# A minibinder against a Lachnospiraceae sigma-70 region 2 protein

## The target surface

The binder covers a largely helical surface where acidic side chains lie beside aromatic and aliphatic ones, and it also reaches a stretch near the target's C-terminus. The target is an RNA polymerase sigma-70 region 2 domain-containing protein from Lachnospiraceae, possibly a single domain of it. The binder is a helical minibinder of 88 residues.

Target sequence: MEDQKIIALYFQRAETAITESKNKYSRLLLSISYGILKIMADAEECENDTYLKTWNAIPPKQPENLQAFLSKIVRNLSLDRYDSLHAEKRGGGEVPVVLEELSEVLPDKGAIPGESN

Starting binder: DEEEKNFIRSLGRMKQRFKSFYKELKKALEKDAEKAKDLFRFISVLFQIRLDRLSKRVEKNDELKKIFENARKAYNKEIKELKKLVEN

Predicted starting complex, target first:
Amino acid sequence: MEDQKIIALYFQRAETAITESKNKYSRLLLSISYGILKIMADAEECENDTYLKTWNAIPPKQPENLQAFLSKIVRNLSLDRYDSLHAEKRGGGEVPVVLEELSEVLPDKGAIPGESN
Amino acid sequence: DEEEKNFIRSLGRMKQRFKSFYKELKKALEKDAEKAKDLFRFISVLFQIRLDRLSKRVEKNDELKKIFENARKAYNKEIKELKKLVEN
Repeated sequence: MEDQKIIALYFQRAETAITESKNKYSRLLLSISYGILKIMADAEECENDTYLKTWNAIPPKQPENLQAFLSKIVRNLSLDRYDSLHAEKRGGGEVPVVLEELSEVLPDKGAIPGESN
Repeated sequence: DEEEKNFIRSLGRMKQRFKSFYKELKKALEKDAEKAKDLFRFISVLFQIRLDRLSKRVEKNDELKKIFENARKAYNKEIKELKKLVEN
């Protein structure tokens, strides 16, 4: 799909704007992010956040070059995440996600039992 | 082994992201129902993208596939609950 048609979908608030952006640019965006982060799960989240930022920016922005627009966002998000991961690694290390936590995915209406309530 | 680690990380990140979006959506509903509906449309697409990626990643691993299917059911249920909040 042509970039101008994808941008028009963002202006229409059509969900297909996101899926068309992914179909056309996902490999490029993942390549940029994985090149920085070296962790595919984190690269995938940066790509998803790129679509969120684009959804919030268009409208009113009208990028002349959609590829460059998306690439700049994903690169900046990846660099921010890289800094966070390396600060966290020095400060406390990786927080494990265990299978038991996933098996308890039944909803408790918002927060998992813990601190913030 | 590395594939398993990435799968577990992706599920954990999806769970944390859902909690964050849930709070943002509820907050948006209090202030601007049109923005809340707009955000929900986006959330729905992003979770489907995450689920599709995980599905492909576990396609040939029966053990992880079972874990994924349980997670998929839970998140689909949560998305339906969010839809009720937005439409009411």

All structures and binding outcomes described here are computed predictions, not measurements. Each mutant is made from the template, the best design so far, and replaces it only by ranking higher. Mutations always refer to the binder.

## Helix 1 and its neighbours

The mutant K15E with R41L ranks lower than the template. On helix 1, K15 hydrogen-bonds to the backbone of target E101, whereas the glutamate only grazes target V98. On helix 2, position 41 moves from target E15 to target W55, and the pose shifts. Losing positive charge against an acidic target may be the cost, though either mutation could be responsible.

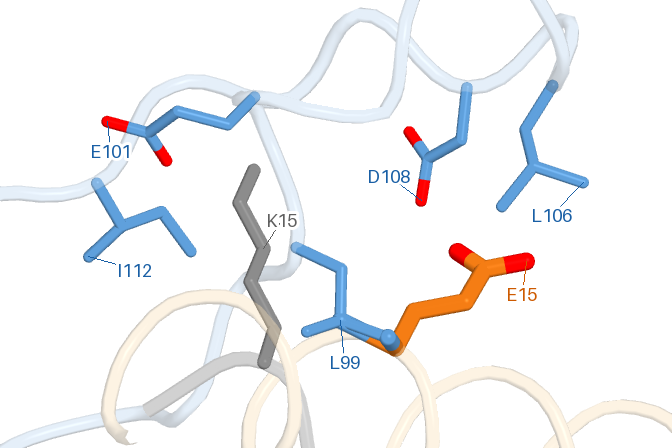
K15E with target L99, E101, L106, D108 and I112, showing the old side chain in gray, the new in orange and target residues in blue. Throughout, dashed lines are the polar contacts of just the one model drawn; the description keeps to bonds found in a majority of the models.

R17Y with R57I is predicted to diminish binding severely. In the template, R17 on helix 1 forms a salt bridge with target D49, and R57 on helix 2 forms one with target E44. Neither replacement can pair with a negative charge, which may be why the mutant cannot be placed reliably on the target.

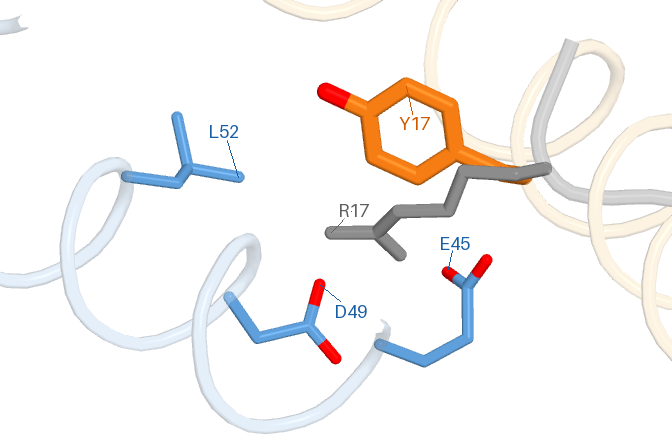
R17Y with target E45, D49 and L52.

S10A with L11V, both on helix 1, is inferior by the score. S10 brushes target A41 and E44, while alanine reaches only A41. The shorter valine loses L11's light touch on target L102, and binder F21 comes off target L52. The faint contacts at the mutated positions do not fully explain the drop.

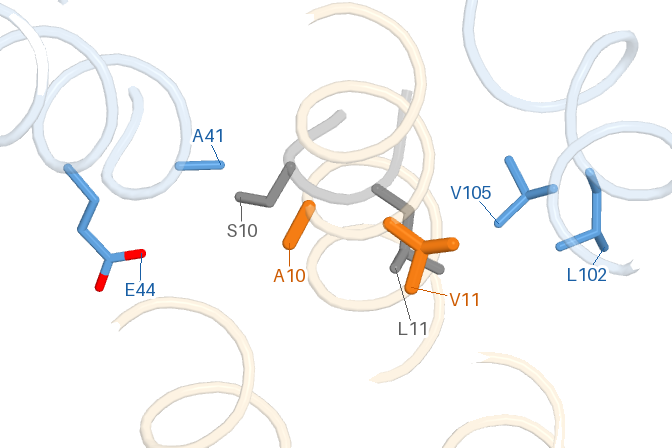
L11V and S10A with target A41, E44, L102 and V105.

L11I on helix 1 with A74M on helix 3 is predicted to be neutral. Isoleucine lightly meets target L102 and V105, and methionine rests against target E104 and V105, where alanine only skimmed V105. Binder K19 and R41 also gain salt bridges to target E101 and E15, respectively. The added contacts bring no clear advantage, so the template stays.

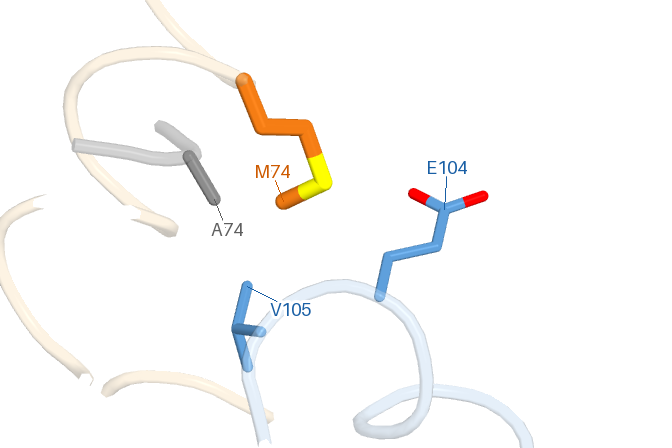
A74M with target E104 and V105.

## Helix 2 and the edges of the site

I49F with R53Y, both on helix 2, is predicted to be deleterious. Phenylalanine extends I49's packing from target K22 to I18 and T19. Tyrosine, however, merely grazes target M40, giving up R53's hydrogen bond to target S26 and salt bridge to target E47. The binder shifts, and its R50 and R57 lose their salt bridges too. These polar losses plausibly outweigh the extra packing.

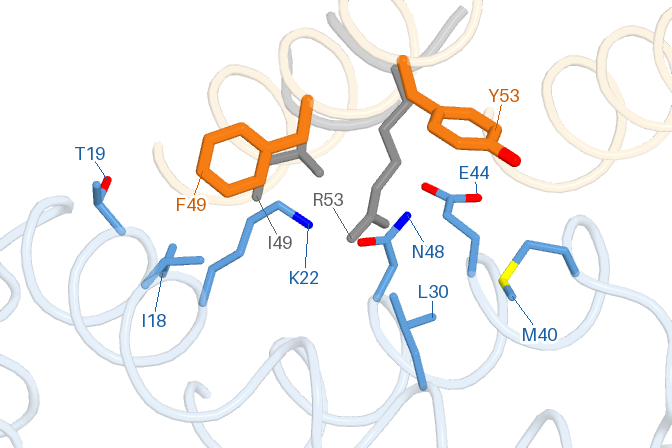
R53Y and I49F with target I18, T19, K22, M40 and E44.

I67Y, on helix 3, ranks level with the template. A marginal contact with target L102 becomes an equally marginal one with target P113, suggesting a peripheral position that has room for a ring but little use for it.

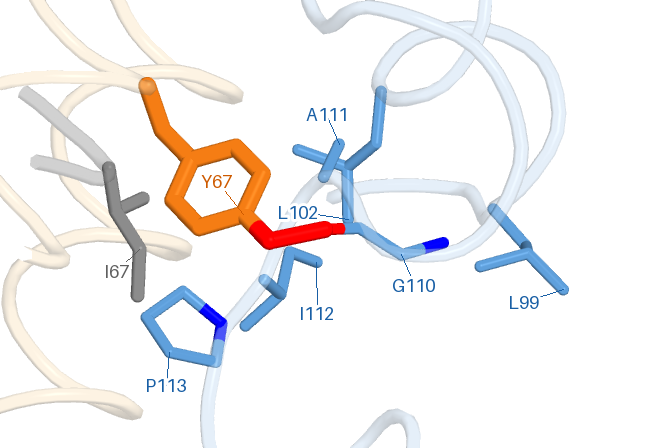
I67Y with target L99, L102, I112 and P113.

R53E with E81G leaves predicted binding about the same. R53 sits near the like charge of target K22, and glutamate turns that encounter into a salt bridge while surrendering the arginine's other contacts. The pose shifts, and binder K15 and K19 engage target E104, so gains and losses may cancel. Position 81, on helix 3, has no lasting target contact before or after.

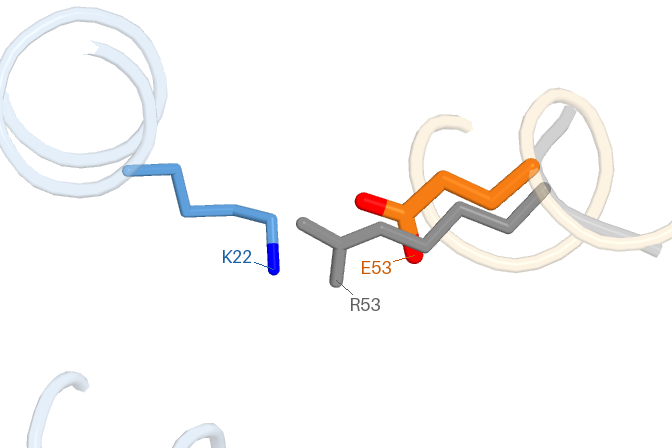
R53E with target K22, the old binder laid onto the new pose.

R41K with K77P is comparable to the template by the score. Lysine keeps the positive charge and the packing against target E15, and it hydrogen-bonds to the backbone of target R13. In the shifted pose, binder R50 leaves target N48. Proline usually strains a helix, but position 77 on helix 3 makes no steady contact, and no net penalty appears.

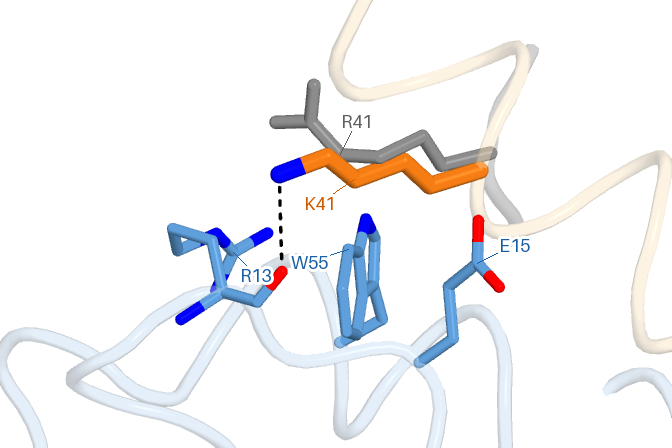
R41K with target R13, E15 and W55.

R9G with L11Q, on helix 1, is predicted to diminish binding. R9's light contacts with target I39 and A41 disappear, as does L11's with target L102. The binder moves, and its F21 again leaves target L52. Glycine may loosen the helix, and polar glutamine may suit a nonpolar neighbour poorly, but their effects cannot be separated.

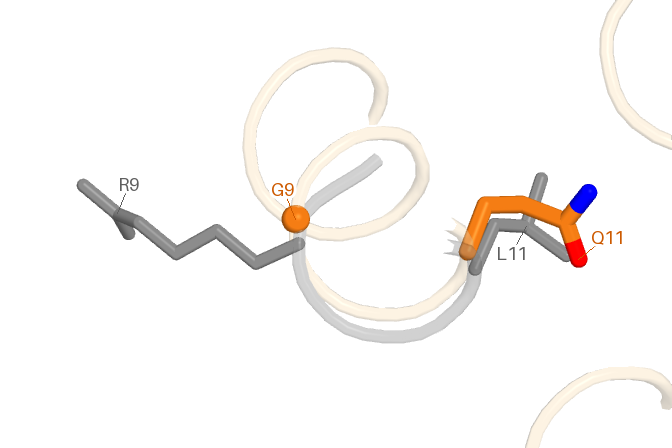
R9G and L11Q, with the old binder laid onto the new pose and no target residue close enough to draw.

## The binding face of helix 2

V45H with I49Y ranks lower. Histidine keeps valine's packing against target E15 and I18 and adds a hydrogen bond to target T19, while tyrosine stays on target K22. Further along the helix, binder R53 loses its salt bridge to target E47, although new bridges form elsewhere. Both mutants with a ring at position 49 fall behind, hinting that bulk there disturbs its neighbours, but each carries a second mutation.

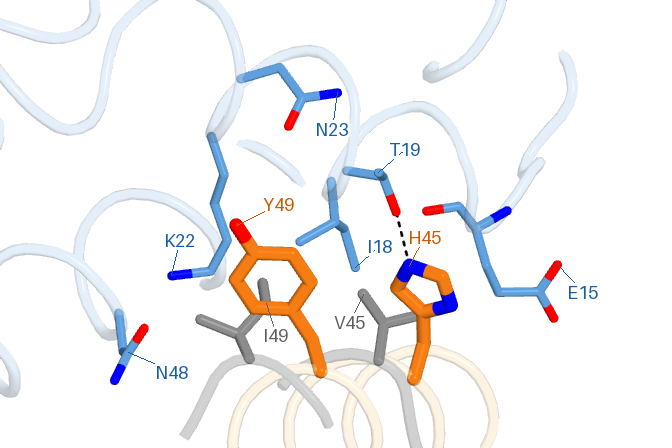
V45H and I49Y with target E15, I18, T19 and K22.

R50Q is predicted to be neutral. Arginine pairs with target E45 and lies against target N48, whereas glutamine only brushes N48. As the pose adjusts, binder R13 takes over the salt bridge to E45, which may compensate.

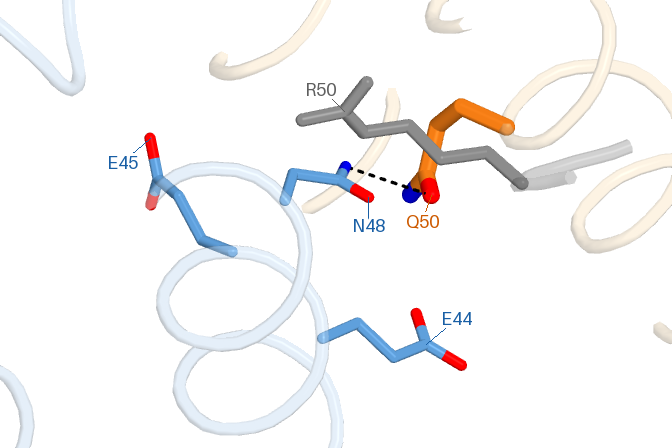
R50Q with target E44, E45 and N48.

L46R with R57N is far inferior by the score. In the template, L46 rests on target N48 and R57 pairs with target E44, but the mutant has no dependable binding geometry. A long, charged side chain may fit poorly in the leucine's place, and asparagine cannot form the salt bridge. Either could account for the result.

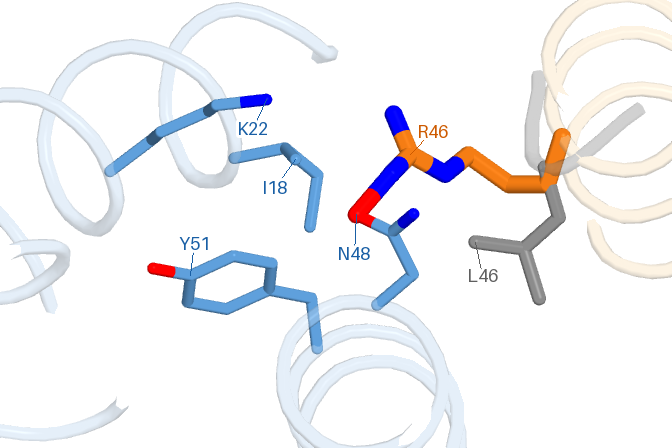
L46R with target I18, K22, N48 and Y51.

R41K with F42D is predicted to be strongly deleterious. R41 normally leans on target E15, and F42 nestles among target I18, Y51, L52 and W55; for the mutant, no trustworthy complex emerges. Since R41K is tolerated alongside K77P, F42D is the likely cause. It replaces a large nonpolar ring with a small charged group that is costly to bury. The starting design remains the template.

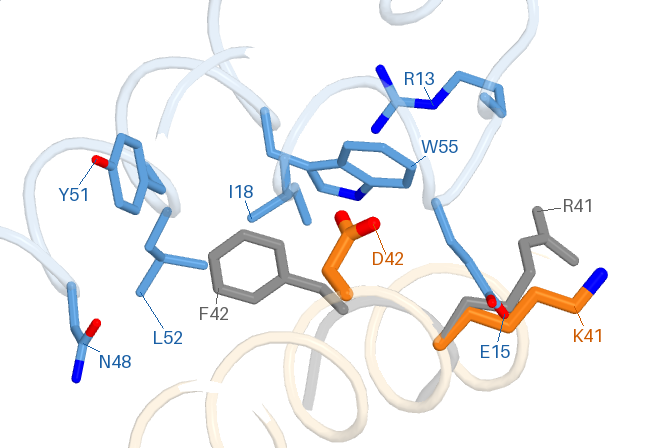
F42D and R41K laid onto the earlier design's pose, with target R13, E15, I18, Y51, L52 and W55.

## Early helix 1 and the patch around target W55

I8F on helix 1 with D38E on helix 2 is predicted to boost binding and becomes the template. I8 lies against target V97, while phenylalanine reaches target L99 and L102, suitably nonpolar partners for a ring. Glutamate keeps the salt bridge to target R13 and the packing on target W55 but loses the hydrogen bond to W55. In the shifted pose, binder R9 and R41 gain salt bridges to target D42 and E15, respectively, and binder F21 leaves target L52. Neither mutation can be credited alone.

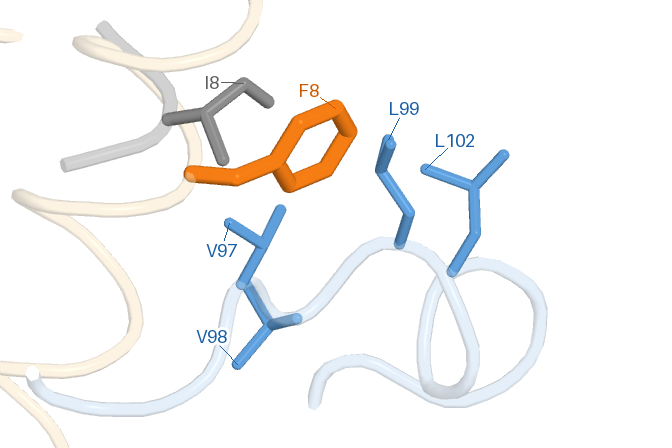
I8F with target V97, V98, L99 and L102.

S10K with A74I ranks far lower than this new template. Where serine only skims target A41, lysine presses against it and pairs with target E44. Yet isoleucine loses the contact that A74 now makes with target L106, the pose shifts, and binder F8 leaves target L99. One of the larger side chains may push the binder out of position, though the contacts do not explain so large a drop.

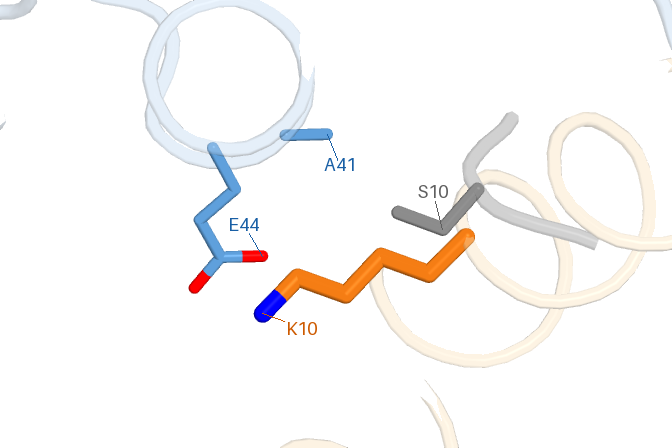
S10K with target A41 and E44.

R13H, on helix 1, is superior by the score and is carried forward. The arginine forms a salt bridge with target D42 but also sits near the positive charge of target R81. Histidine holds D42 through a hydrogen bond, stays against target E45 and adds packing on target A41. Being shorter and mostly uncharged, it probably relieves the repulsion. As the binder resettles, its N6 hydrogen-bonds to the backbone of A41, while its F8 and R9 release target L99 and E94, respectively.

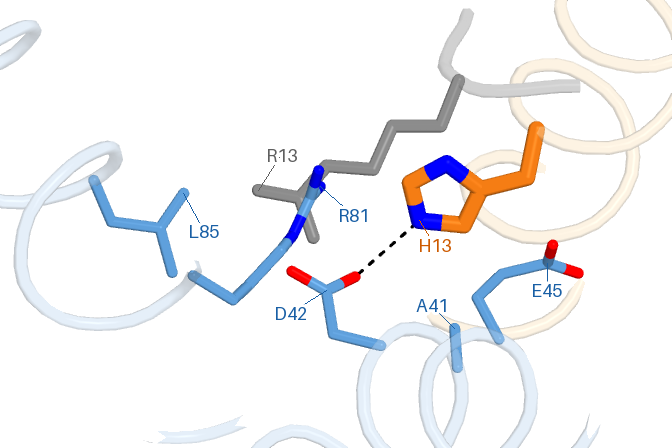
R13H with target A41, D42, E45, R81 and L85.

E38D with L46I, both on helix 2, is predicted to be beneficial and becomes the template. Restoring aspartate keeps the salt bridge to target R13 and brings back hydrogen bonding with target W55, perhaps because the shorter side chain is better positioned. Isoleucine stays on target N48 but drops leucine's contact with target Y51. The pose shifts, returning binder F21 to target L52, while target E15 loses its salt bridge with binder R41 and its contact with binder V45. The gain belongs to the pair.

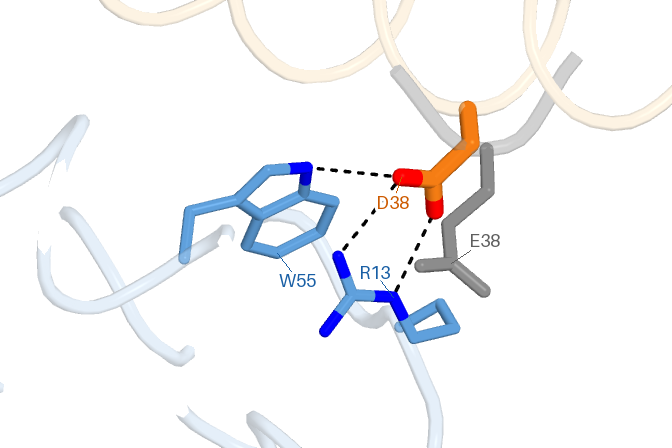
E38D with target R13 and W55.

S10A alone ranks about the same as the template and is not kept. Alanine retains the slight contact with target A41 and loses that with target E44, and binder V45 regains target E15. This points to L11V as the liability in the earlier S10A with L11V mutant, although the template has since changed.

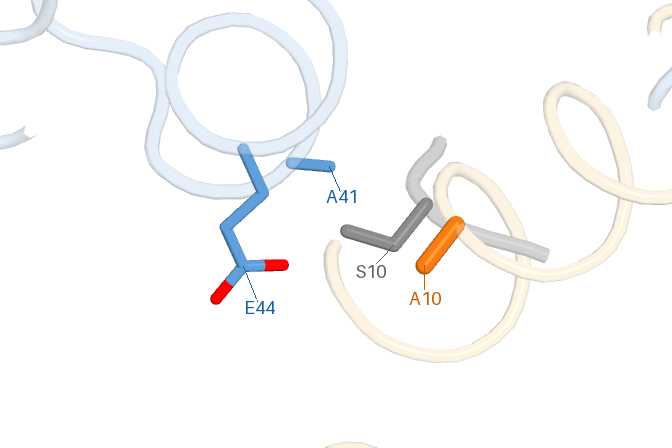
S10A with target A41 and E44.

## The whole interface

The best design carries I8F, R13H and L46I, with position 38 back at its original aspartate. It ranks far higher than the start, and its interface is predicted with confidence.

Final binder: DEEEKNFFRSLGHMKQRFKSFYKELKKALEKDAEKAKDLFRFISVIFQIRLDRLSKRVEKNDELKKIFENARKAYNKEIKELKKLVEN

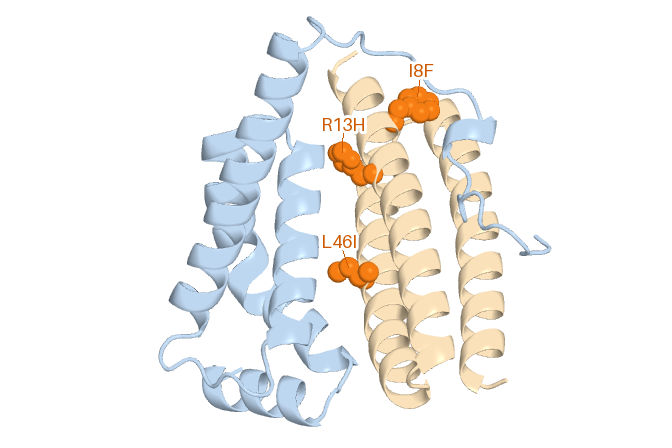
The final complex, with the target in pale blue, the binder in pale orange and side chains that differ from the start as orange spheres.

## What this target wants from a binder

The predictions favor a nonpolar centre on helix 2: an aromatic F42 against target I18, Y51, L52 and W55, flanked by aliphatic V45, I46 and I49 and by F21 from helix 1. Beside it, an acidic residue at binder position 38 pairs with target R13, and aspartate also hydrogen-bonds to target W55.

They also favor positive side chains facing target D42, E44, E45, E47 and D49, supplied by binder R9, R17, R50, R53 and R57. R17 and R57 look the most important to keep, though they are only changed in double mutants, while R50Q and R53E are tolerated. At binder position 13, near target R81, histidine is preferred to arginine.

The target's C-terminal stretch appears to suit sizeable nonpolar groups. In the final model, binder F8 and L11 cover target V105, and binder F18, A74 and Y75 meet target P107.

The predictions argue against charge at binder positions 42 and 46, uncharged replacements for R17 or R57, rings at 49, and valine or glutamine at 11. Each of these warnings is inferred from paired mutations. K15E with R41L and S10K with A74I are also disfavored, the latter showing that a new salt bridge need not improve predicted binding.